Researcher: The target is an ABM domain-containing protein, possibly just one domain of it, and the binder is an antibody Fv.
Target sequence: MTISVIANIKAKSDQKETLEALLKSVIEPTLQEEGCLKYELYISENDSSRYFFLEEWRSREDLNIHLASDYIQSLFGNIQSLIESSDIVEIKKI
Starting design: VH: QVQLQQPGAELVKPGASVKLSCKASGYTSKYTGIHWVKQRPGRGLEWIGRIDLDNGGTAYNEKFKSKATLTVDKPSSTAYMALSSLTSADSAVYYCARLLVLNSTLTFYWGQGTTLTVSS VL: QAVVTQESALTTSPGETVTLTCRSSTGAVTTNNVANWVQEKPDHLFTGLIGGMNKRAPGVPARFSGSLIGDKAALTITGGQTEDEAIYFCALFYDFFWVFGGGTKLTVL

Predicted starting complex, target first:
């Protein structure tokens, strides 16, 4: 059963470009993971400092492997000072 | 494939400091982390921390925060672990390792280890 | 701080199935702990066997499998071989850091 995720990440007002570069940097490595079915980065049309990842994972185990990877752990550490908020939710189609 | 090169042995005196190296070859942006692990006979393995070769970001086991300092030299793709105020309890084999995702498998790939002997 | 506990020693025979376990002091082991199993053979030869709870690393024989059994991570060796005599460590992930177990010495007689 696949796992769908939305990550909602808001940049601090003066950190938008730095945050965006870091978020983009993990797209290609993530797409190389066999368990990654979708990994897309979006910017809000209503708030230019707000970013969304739309993700789909083959299994919960594959998602957990991704979250434990060094490059994602590094991303989490590097963005903490750049973000105002983050919210990561699992979703399903109704 | 990425290989990790560590010196075989270091001999140091109590109270001194030492800086252990781990040179990564075959570096890619996907696999940038270097983990450090301590092994003493009969004590199993202790995770010390990790450092990112690209940006120097670190995470530490709380037990080791006052003992170990992780750094990188990005041009040489070399991670370093400095151990301070050495005692006999610091005598151990110290490994560096990469945590890699291959075929949906997240596993550690290990260097050969450096044997540190702290002796007066 | 979390403590990861393994059997100190187990004995098996060629062809038999043996299961090694890995317990967390913080509660039940789940898939969030991303259990890893590492084999140590003489001269500090470390080989990653299982990652992500149940995924075999490339080149690892199919007789090695990882699972959850009750509230523990488990490594099962189905049809053990004499060359499987080694020390086996588990490692559990706790959101930002890893904790290794003390290791299980497996003897194959």
């Amino acid at each position: 059963m696949t796992i769908s995720v939305i990550a909602n990440i808001k940049a601090k007002s003066d950190q938008k470009e730095t945050l965006e570069a870091l978020l983009k940097s993990v797209i290609e490595p993530t797409l190389q993971e066999e368990g990654c079915l979708k990994y897309e980065l979006y910017i809000s049309e209503n708030d230019s400092s707000r970013y969304f990842f739309l993700e789909e994972w083959r299994s919960r185990e594959d998602l957990n492997i991704h979250l434990a990877s060094d490059y994602i752990q590094s991303l989490f550490g590097n963005i903490q000072s750049l973000i105002e908020s983050s919210d990561i939710v699992e979703i399903k189609k109704i | 494939q990425v290989q990790l090169q560590q010196p075989g042995a270091e001999l140091v005196k109590p109270g001194a400091s030492v800086k252990l190296s781990c040179k990564a070859s075959g570096y890619t942006s996907k696999y940038t982390g270097i983990h450090w692990v301590k092994q003493r006979p009969g004590r199993g393995l202790e995770w010390i921390g990790r450092i990112d070769l690209d940006n120097g970001g670190t995470a530490y086991n709380e037990k080791f925060k006052s003992k170990a300092t992780l750094t990188v030299d990005k041009p040489s793709s070399t991670a370093y672990m400095a151990l301070s105020s050495l005692t006999s309890a610091d005598s151990a084999v110290y490994y560096c390792a990469r945590l890699l995702v291959l075929n949906s498998t997240l596993t550690f790939y290990w260097g050969q280890g450096t044997t540190l002997t702290v002796s007066s | 701080q979390a403590v990861v506990t393994q059997e100190s020693a187990l004995t098996t025979s060629p062809g038999e199935t043996v299961t090694l376990t890995c317990r967390s002091s913080t509660g039940a082991v789940t898939t969030n702990n991303v259990a890893n199993w590492v084999q140590e053979k003489p001269d500090h030869l470390f080989t990653g066997l299982i990652g992500g709870m149940n995924k075999r690393a490339p080149g690892v024989p199919a007789r090695f499998s990882g699972s959850l059994i009750g509230d523990k991570a488990a490594l099962t060796i189905t049809g053990g071989q004499t060359e499987d005599e080694a020390i086996y460590f588990c490692a559990l992930f706790y959101d930002f850091f890893w904790v290794f177990g003390g290791g299980t010495k497996l003897t194959v007689l």
Where does the antibody sit?

Modeller: Mainly on a helical surface running from Arg60 to Asn78, flanked by another helix around Ser25 and a loop carrying Glu33 and Glu34. Every structure and binding outcome here is a computed prediction, not a measurement. Antibody residues take H: or L: for heavy or light chain, and unprefixed residues are the target's. Numbering is sequential along each chain.

At the start, H:His35 hydrogen-bonds to Asp70, and H:Arg50 and H:Asp52 to Ser74. H:Val101, H:Leu106, L:Val34 and L:Phe93 cover the hydrophobic patch at Ile65 and Ala68, while L:Thr31 and L:Asn32 hydrogen-bond to Asn64. This design is the baseline until a step improves on it.

Researcher: Should H:Ser29Val + H:Lys30Asn + L:Thr31Asn go into the affinity-maturation round?

Modeller: No; the combination is predicted to undermine binding severely. In CDR-H1, H:Ser29 has no steady contact and H:Lys30 only grazes Gln32 and Tyr71. In CDR-L1, L:Thr31 rests against Glu61 and bonds to Asn64 through both backbone and side chain. The variant has no reliable placement on the target. Losing the threonine's fit is a plausible cause, but the three substitutions cannot be separated.

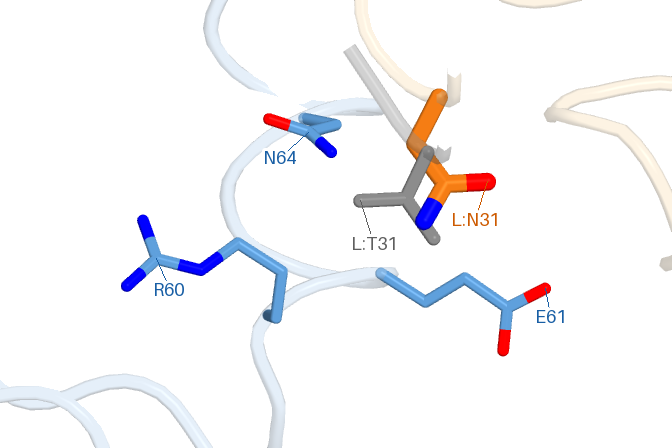
L:Thr31Asn near Arg60, Glu61 and Asn64, with the old side chain gray, the new one orange and target residues blue. Throughout, dashed lines are the polar contacts of just the one model drawn; a bond that most other predictions lack is treated as absent in the text.

Researcher: Does H:Lys30Gln + H:Gly33Lys + H:Leu99Thr make the association less stable?

Modeller: Yes, the modelled association becomes less stable. H:Lys30 is peripheral, but H:Gly33 in CDR-H1 lies just beside Asp70, and H:Leu99 in CDR-H3 leans on that residue. A lysine near an aspartate sounds attractive, yet it needs room that glycine does not. Crowding or the loss of leucine's packing could be responsible, though the variant's position is too uncertain to tell.

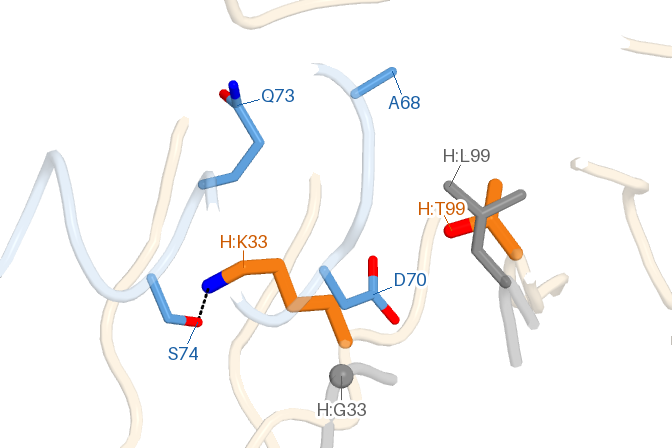
H:Gly33Lys + H:Leu99Thr with target Ala68, Asp70, Gln73 and Ser74.

Researcher: Up, down or flat: how does L:Asn32Leu affect binding?

Modeller: Sharply down, in the prediction. This CDR-L1 asparagine hydrogen-bonds to Asn64, and with leucine there the antibody finds no convincing pose. The likely reading is that a branched, nonpolar side chain is a poor neighbour for that polar spot.

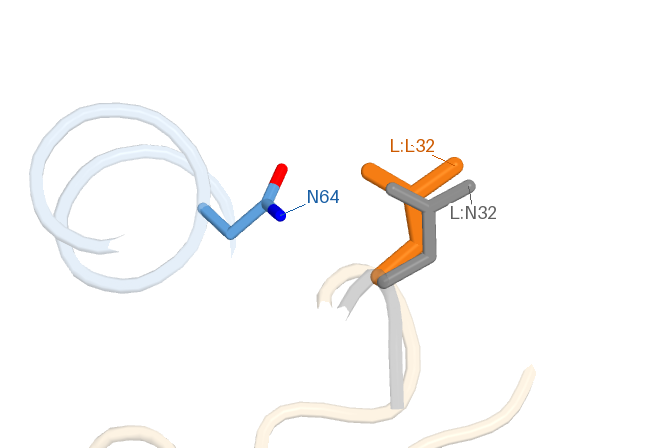
L:Asn32Leu beside Asn64, with the variant laid onto the earlier design's pose.

Researcher: Should L:Asn54Ser go into the maturation round?

Modeller: Yes; it is predicted to boost binding. The CDR-L2 asparagine only brushes Glu61, whereas serine hydrogen-bonds to it. The shorter side chain seems to put its hydroxyl at a good distance from the glutamate. This variant becomes the baseline.

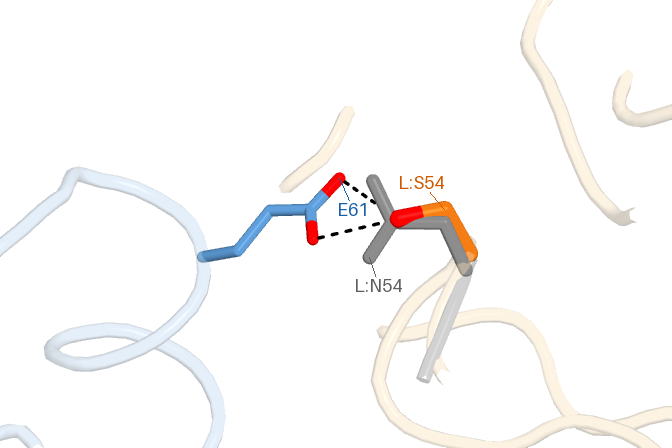
L:Asn54Ser beside Glu61.

Researcher: Does H:Gly33Asp destabilize the association?

Modeller: Yes, it is computed to be far less stable. The glycine sits at the edge of Asp70, and the aspartate variant has no dependable binding position. Repulsion between carboxylates may contribute. However, positively charged lysine here was also part of a losing step, so lack of space would better account for both.

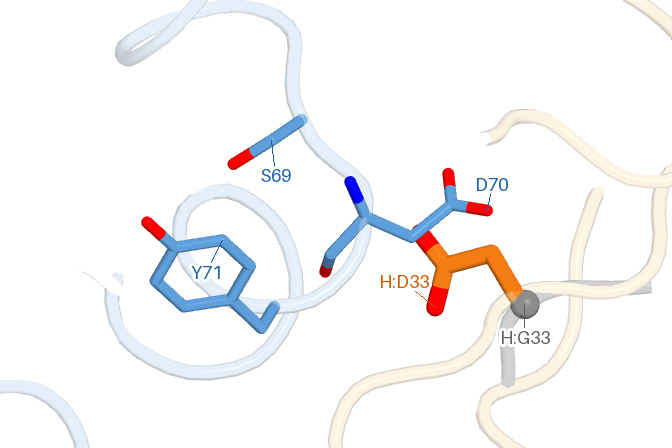
H:Gly33Asp near Ser69, Asp70 and Tyr71, with the variant superimposed on the earlier design's pose.

Researcher: Is binding up, down or flat with L:Lys55Arg?

Modeller: Up, by prediction. The CDR-L2 lysine lies near the like-charged Arg58 with no compensating bond. Arginine has the same neighbour, but also hydrogen-bonds to Ser59 and forms salt bridges with Glu61 and Asp62. Since the charge is unchanged, the gain probably comes from the guanidinium group's reach and its ability to engage several partners. It joins L:Ser54 in the baseline.

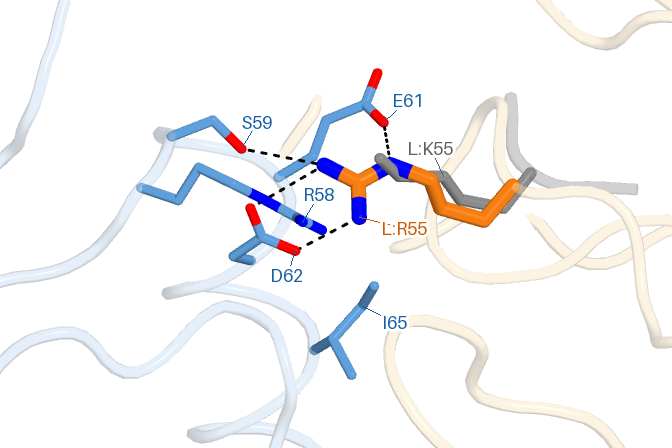
L:Lys55Arg among Arg58, Ser59, Glu61, Asp62 and Ile65.

Researcher: Would you put H:Leu99Asn + H:Leu106Trp + L:Phe96Leu into the maturation round?

Modeller: No; it is expected to weaken binding. In CDR-H3, H:Leu106 covers Ile65 and Ala68, while tryptophan lies against Glu34 and Ile65, giving up Ala68. Position H:99 touches Asp70 only lightly before and after, as does L:96 in CDR-L3 with Gln73. Elsewhere, H:Tyr31 trades a hydrogen bond to Ser25 for contact with Pro29, and H:Arg50 gains contacts with Asp70 and Ser74. The bulky ring may fit the hydrophobic patch less well, but its effect is not isolated.

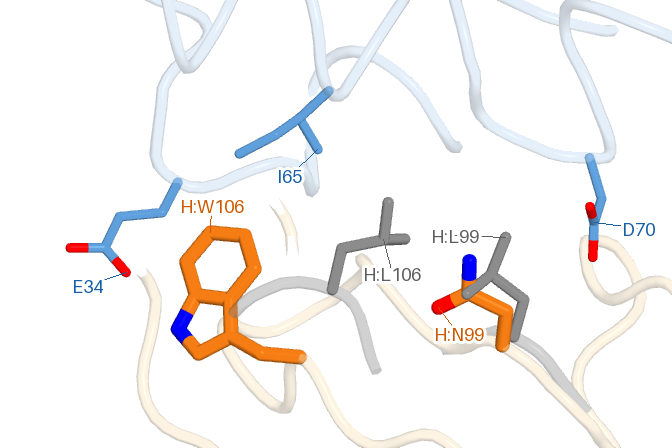
H:Leu106Trp + H:Leu99Asn near Glu34, Ile65 and Asp70, with the old binder laid onto the new pose.

Researcher: Does H:Gly57Phe + H:Asn103Gly + L:Asn32Arg make the complex less stable?

Modeller: No, the predicted complex becomes more stable, and all three substitutions enter the baseline. In CDR-H2, H:Gly57 has no steady contact, whereas phenylalanine lies against Ser74 and Gly77, small residues that leave room for a ring. In CDR-H3, H:Asn103 only skims Glu34, while glycine makes a backbone-to-backbone hydrogen bond with it. H:Arg50 also picks up its bond to Ser74. No single substitution can take the credit.

L:Arg32 loses the hydrogen bond to Asn64 and hardly touches it. That bond is therefore dispensable in this combination, which suggests leucine's earlier trouble lay more in its shape or nonpolar character.

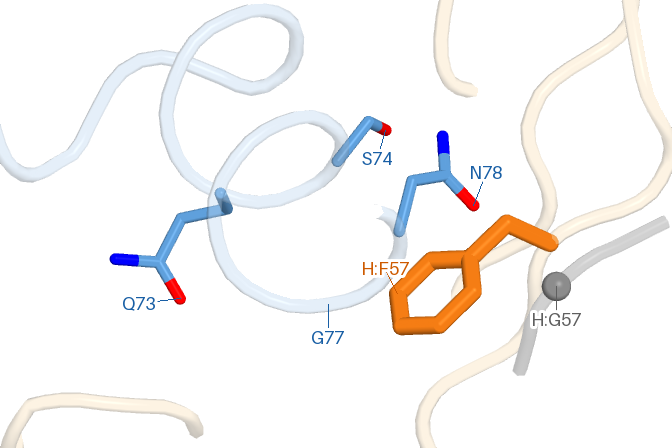
H:Gly57Phe with Gln73, Ser74, Gly77 and Asn78.

Researcher: Up, down or flat for L:Gly52Tyr?

Modeller: Predicted binding goes steeply down. This CDR-L2 glycine just reaches Glu61 and Ile65, and the tyrosine variant cannot be placed with confidence. The ring probably has no room against the helix, or it may disturb the loop carrying L:Ser54 and L:Arg55.

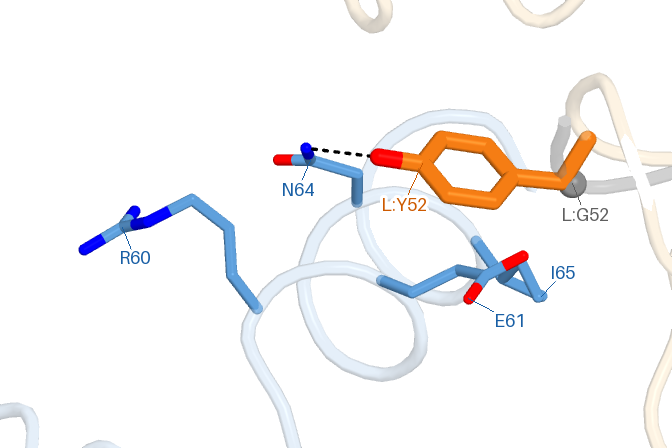
L:Gly52Tyr near Arg60, Glu61, Asn64 and Ile65.

Researcher: Does H:Tyr31Gly belong in the maturation round?

Modeller: Optional; predicted binding seems unaffected. This CDR-H1 tyrosine hydrogen-bonds to Ser25 and nestles against Val26, Tyr71 and Ser74. Glycine loses all that but makes a backbone-to-backbone bond with Tyr71. New backbone bonds also run from H:Gly33 to Asp70 and from L:Ser54 to Glu61, and L:Arg55 settles against Glu61. These may offset the missing ring. The baseline keeps tyrosine.

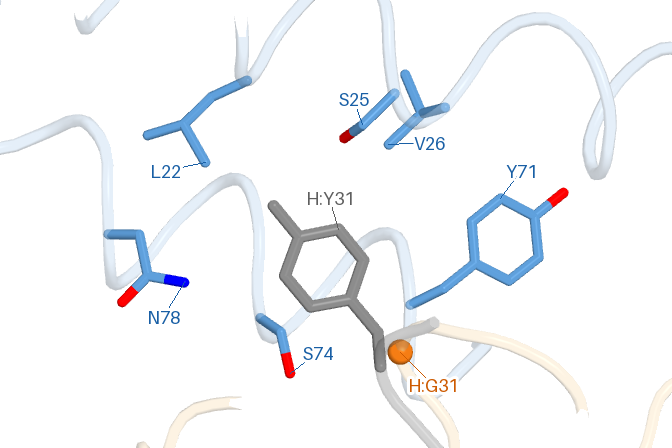
H:Tyr31Gly with Leu22, Ser25, Val26, Tyr71, Ser74 and Asn78.

Researcher: Does L:Asp95Asn loosen the association?

Modeller: No, computed stability is about the same. This CDR-L3 residue bonds to Gln73 through its backbone, and asparagine does likewise, so the charge appears to matter little. H:Tyr31 adds some packing on Ser25 without evident benefit, and the aspartate stays.

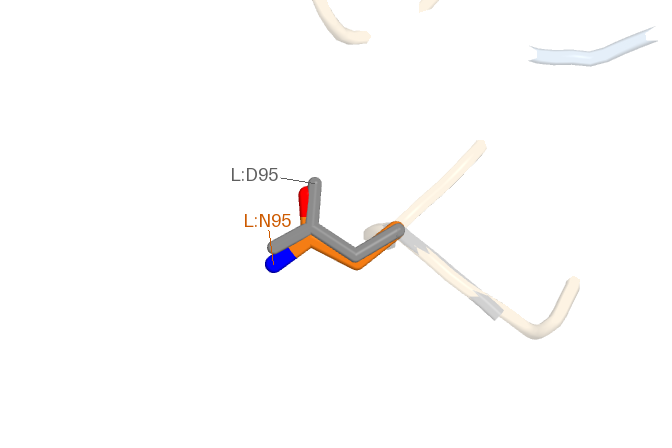
L:Asp95Asn, with no target residue close enough to be drawn.

Researcher: Which way does binding go with H:Asn55Asp + L:Thr31Asp + L:Met53Ile: up, down or flat?

Modeller: Far down, according to the prediction. L:Asp31 keeps the backbone bond to Asn64 and touches Arg60, but it loses threonine's side-chain bond and replaces packing on Glu61 with a nearby like charge. In CDR-H2, H:Asp55 turns a glancing contact with Asn78 into a hydrogen bond. Position L:53 in CDR-L2 only grazes Glu61 either way. Elsewhere, H:Ser104 loses packing on Glu34 and H:Tyr31 gains it on Pro29. L:Asp31 is the main suspect, since the other step replacing that threonine also fared badly, though neither changes it alone.

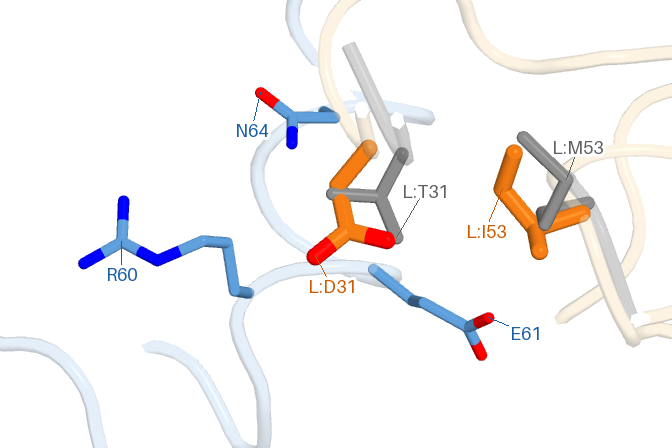
L:Thr31Asp + L:Met53Ile near Arg60, Glu61 and Asn64.

Researcher: Should H:Asn55Lys go into the maturation round?

Modeller: Optional; modelled binding is essentially unchanged. Asparagine brushes Asn78, and lysine brushes both Leu22 and Asn78, as might be expected of a tolerant rim position. Around Glu61, L:Ser54 gains a backbone bond and L:Arg55 gains packing, while L:Thr31 loses its own. The baseline stays as it is.

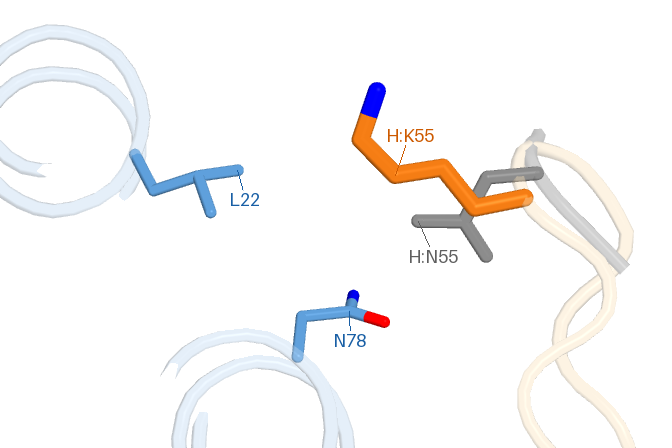
H:Asn55Lys beside Leu22 and Asn78.

Researcher: Is the association less stable with H:Tyr31Gly + H:Val101Ile + H:Ser104Gly?

Modeller: No, predicted stability is much the same. H:Gly31 again swaps the ring's contacts for a backbone bond to Tyr71, and H:Gly33 bonds to Asp70. In CDR-H3, isoleucine at H:101 covers Glu33 and Ile65 just as valine does. H:Ser104 lies against Glu34 and bonds to it through the backbone, whereas glycine only skims Glu34 and Ile65. H:Gly103 also loses its Glu34 bond, and L:Thr31 its packing on Glu61. The contacts do not clearly explain why these losses cost so little. None of the substitutions is carried forward.

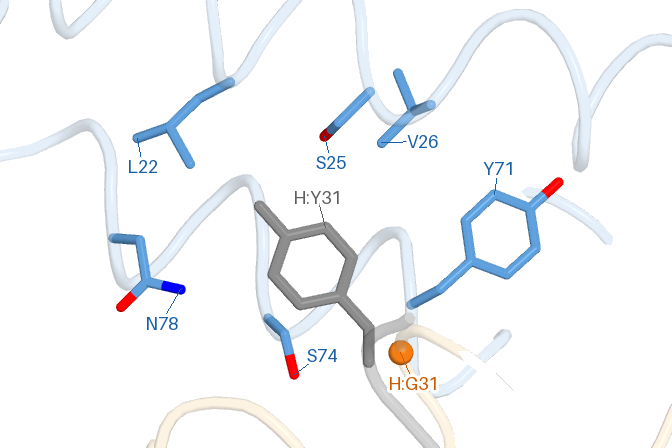
H:Tyr31Gly from this combination, with Leu22, Ser25, Val26, Tyr71, Ser74 and Asn78.

Researcher: Up, down or flat with H:Gly103Arg?

Modeller: Flat, in the prediction. Arginine keeps the backbone-to-backbone bond with Glu34 and adds packing against it, but forms no salt bridge. H:Tyr31 also gains packing on Ser25. The bond evidently does not require glycine, although the baseline retains it.

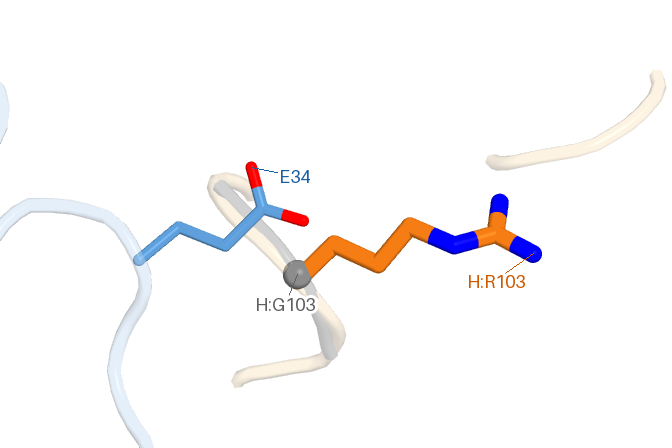
H:Gly103Arg beside Glu34.

Researcher: Which design comes out best overall?

Modeller: The one carrying H:Gly57Phe + H:Asn103Gly + L:Asn32Arg + L:Asn54Ser + L:Lys55Arg. It is predicted to bind far better than the starting design, with a confidently modelled interface.
Final design: VH: QVQLQQPGAELVKPGASVKLSCKASGYTSKYTGIHWVKQRPGRGLEWIGRIDLDNGFTAYNEKFKSKATLTVDKPSSTAYMALSSLTSADSAVYYCARLLVLGSTLTFYWGQGTTLTVSS VL: QAVVTQESALTTSPGETVTLTCRSSTGAVTTRNVANWVQEKPDHLFTGLIGGMSRRAPGVPARFSGSLIGDKAALTITGGQTEDEAIYFCALFYDFFWVFGGGTKLTVL

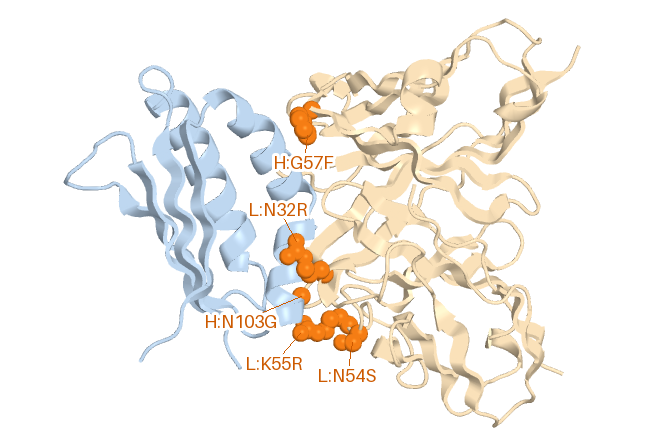
The final complex, with the target pale blue, the binder pale orange and side chains that differ from the start as orange spheres.

Researcher: So what does this target want from a binder?

Modeller: The predictions most clearly favor serine at L:54 and arginine at L:55, facing the acidic Glu61 and Asp62. They also favor keeping the central contacts, although these were not varied singly. H:His35, H:Arg50, H:Asp52 and H:Leu99 engage Asp70 and Ser74, and L:Thr31 holds Asn64. Hydrophobic side chains at H:101, H:106, L:34 and L:93 cover Ile65 and Ala68. A ring at H:57 over Ser74 and Gly77 looks useful, though it arrives with other substitutions.

There is some latitude at H:31, H:55, H:103 and L:95. The predictions argue against filling the space at H:Gly33 or L:Gly52, against leucine at L:32 and, less certainly, against replacing L:Thr31, particularly with an acid beside Glu61.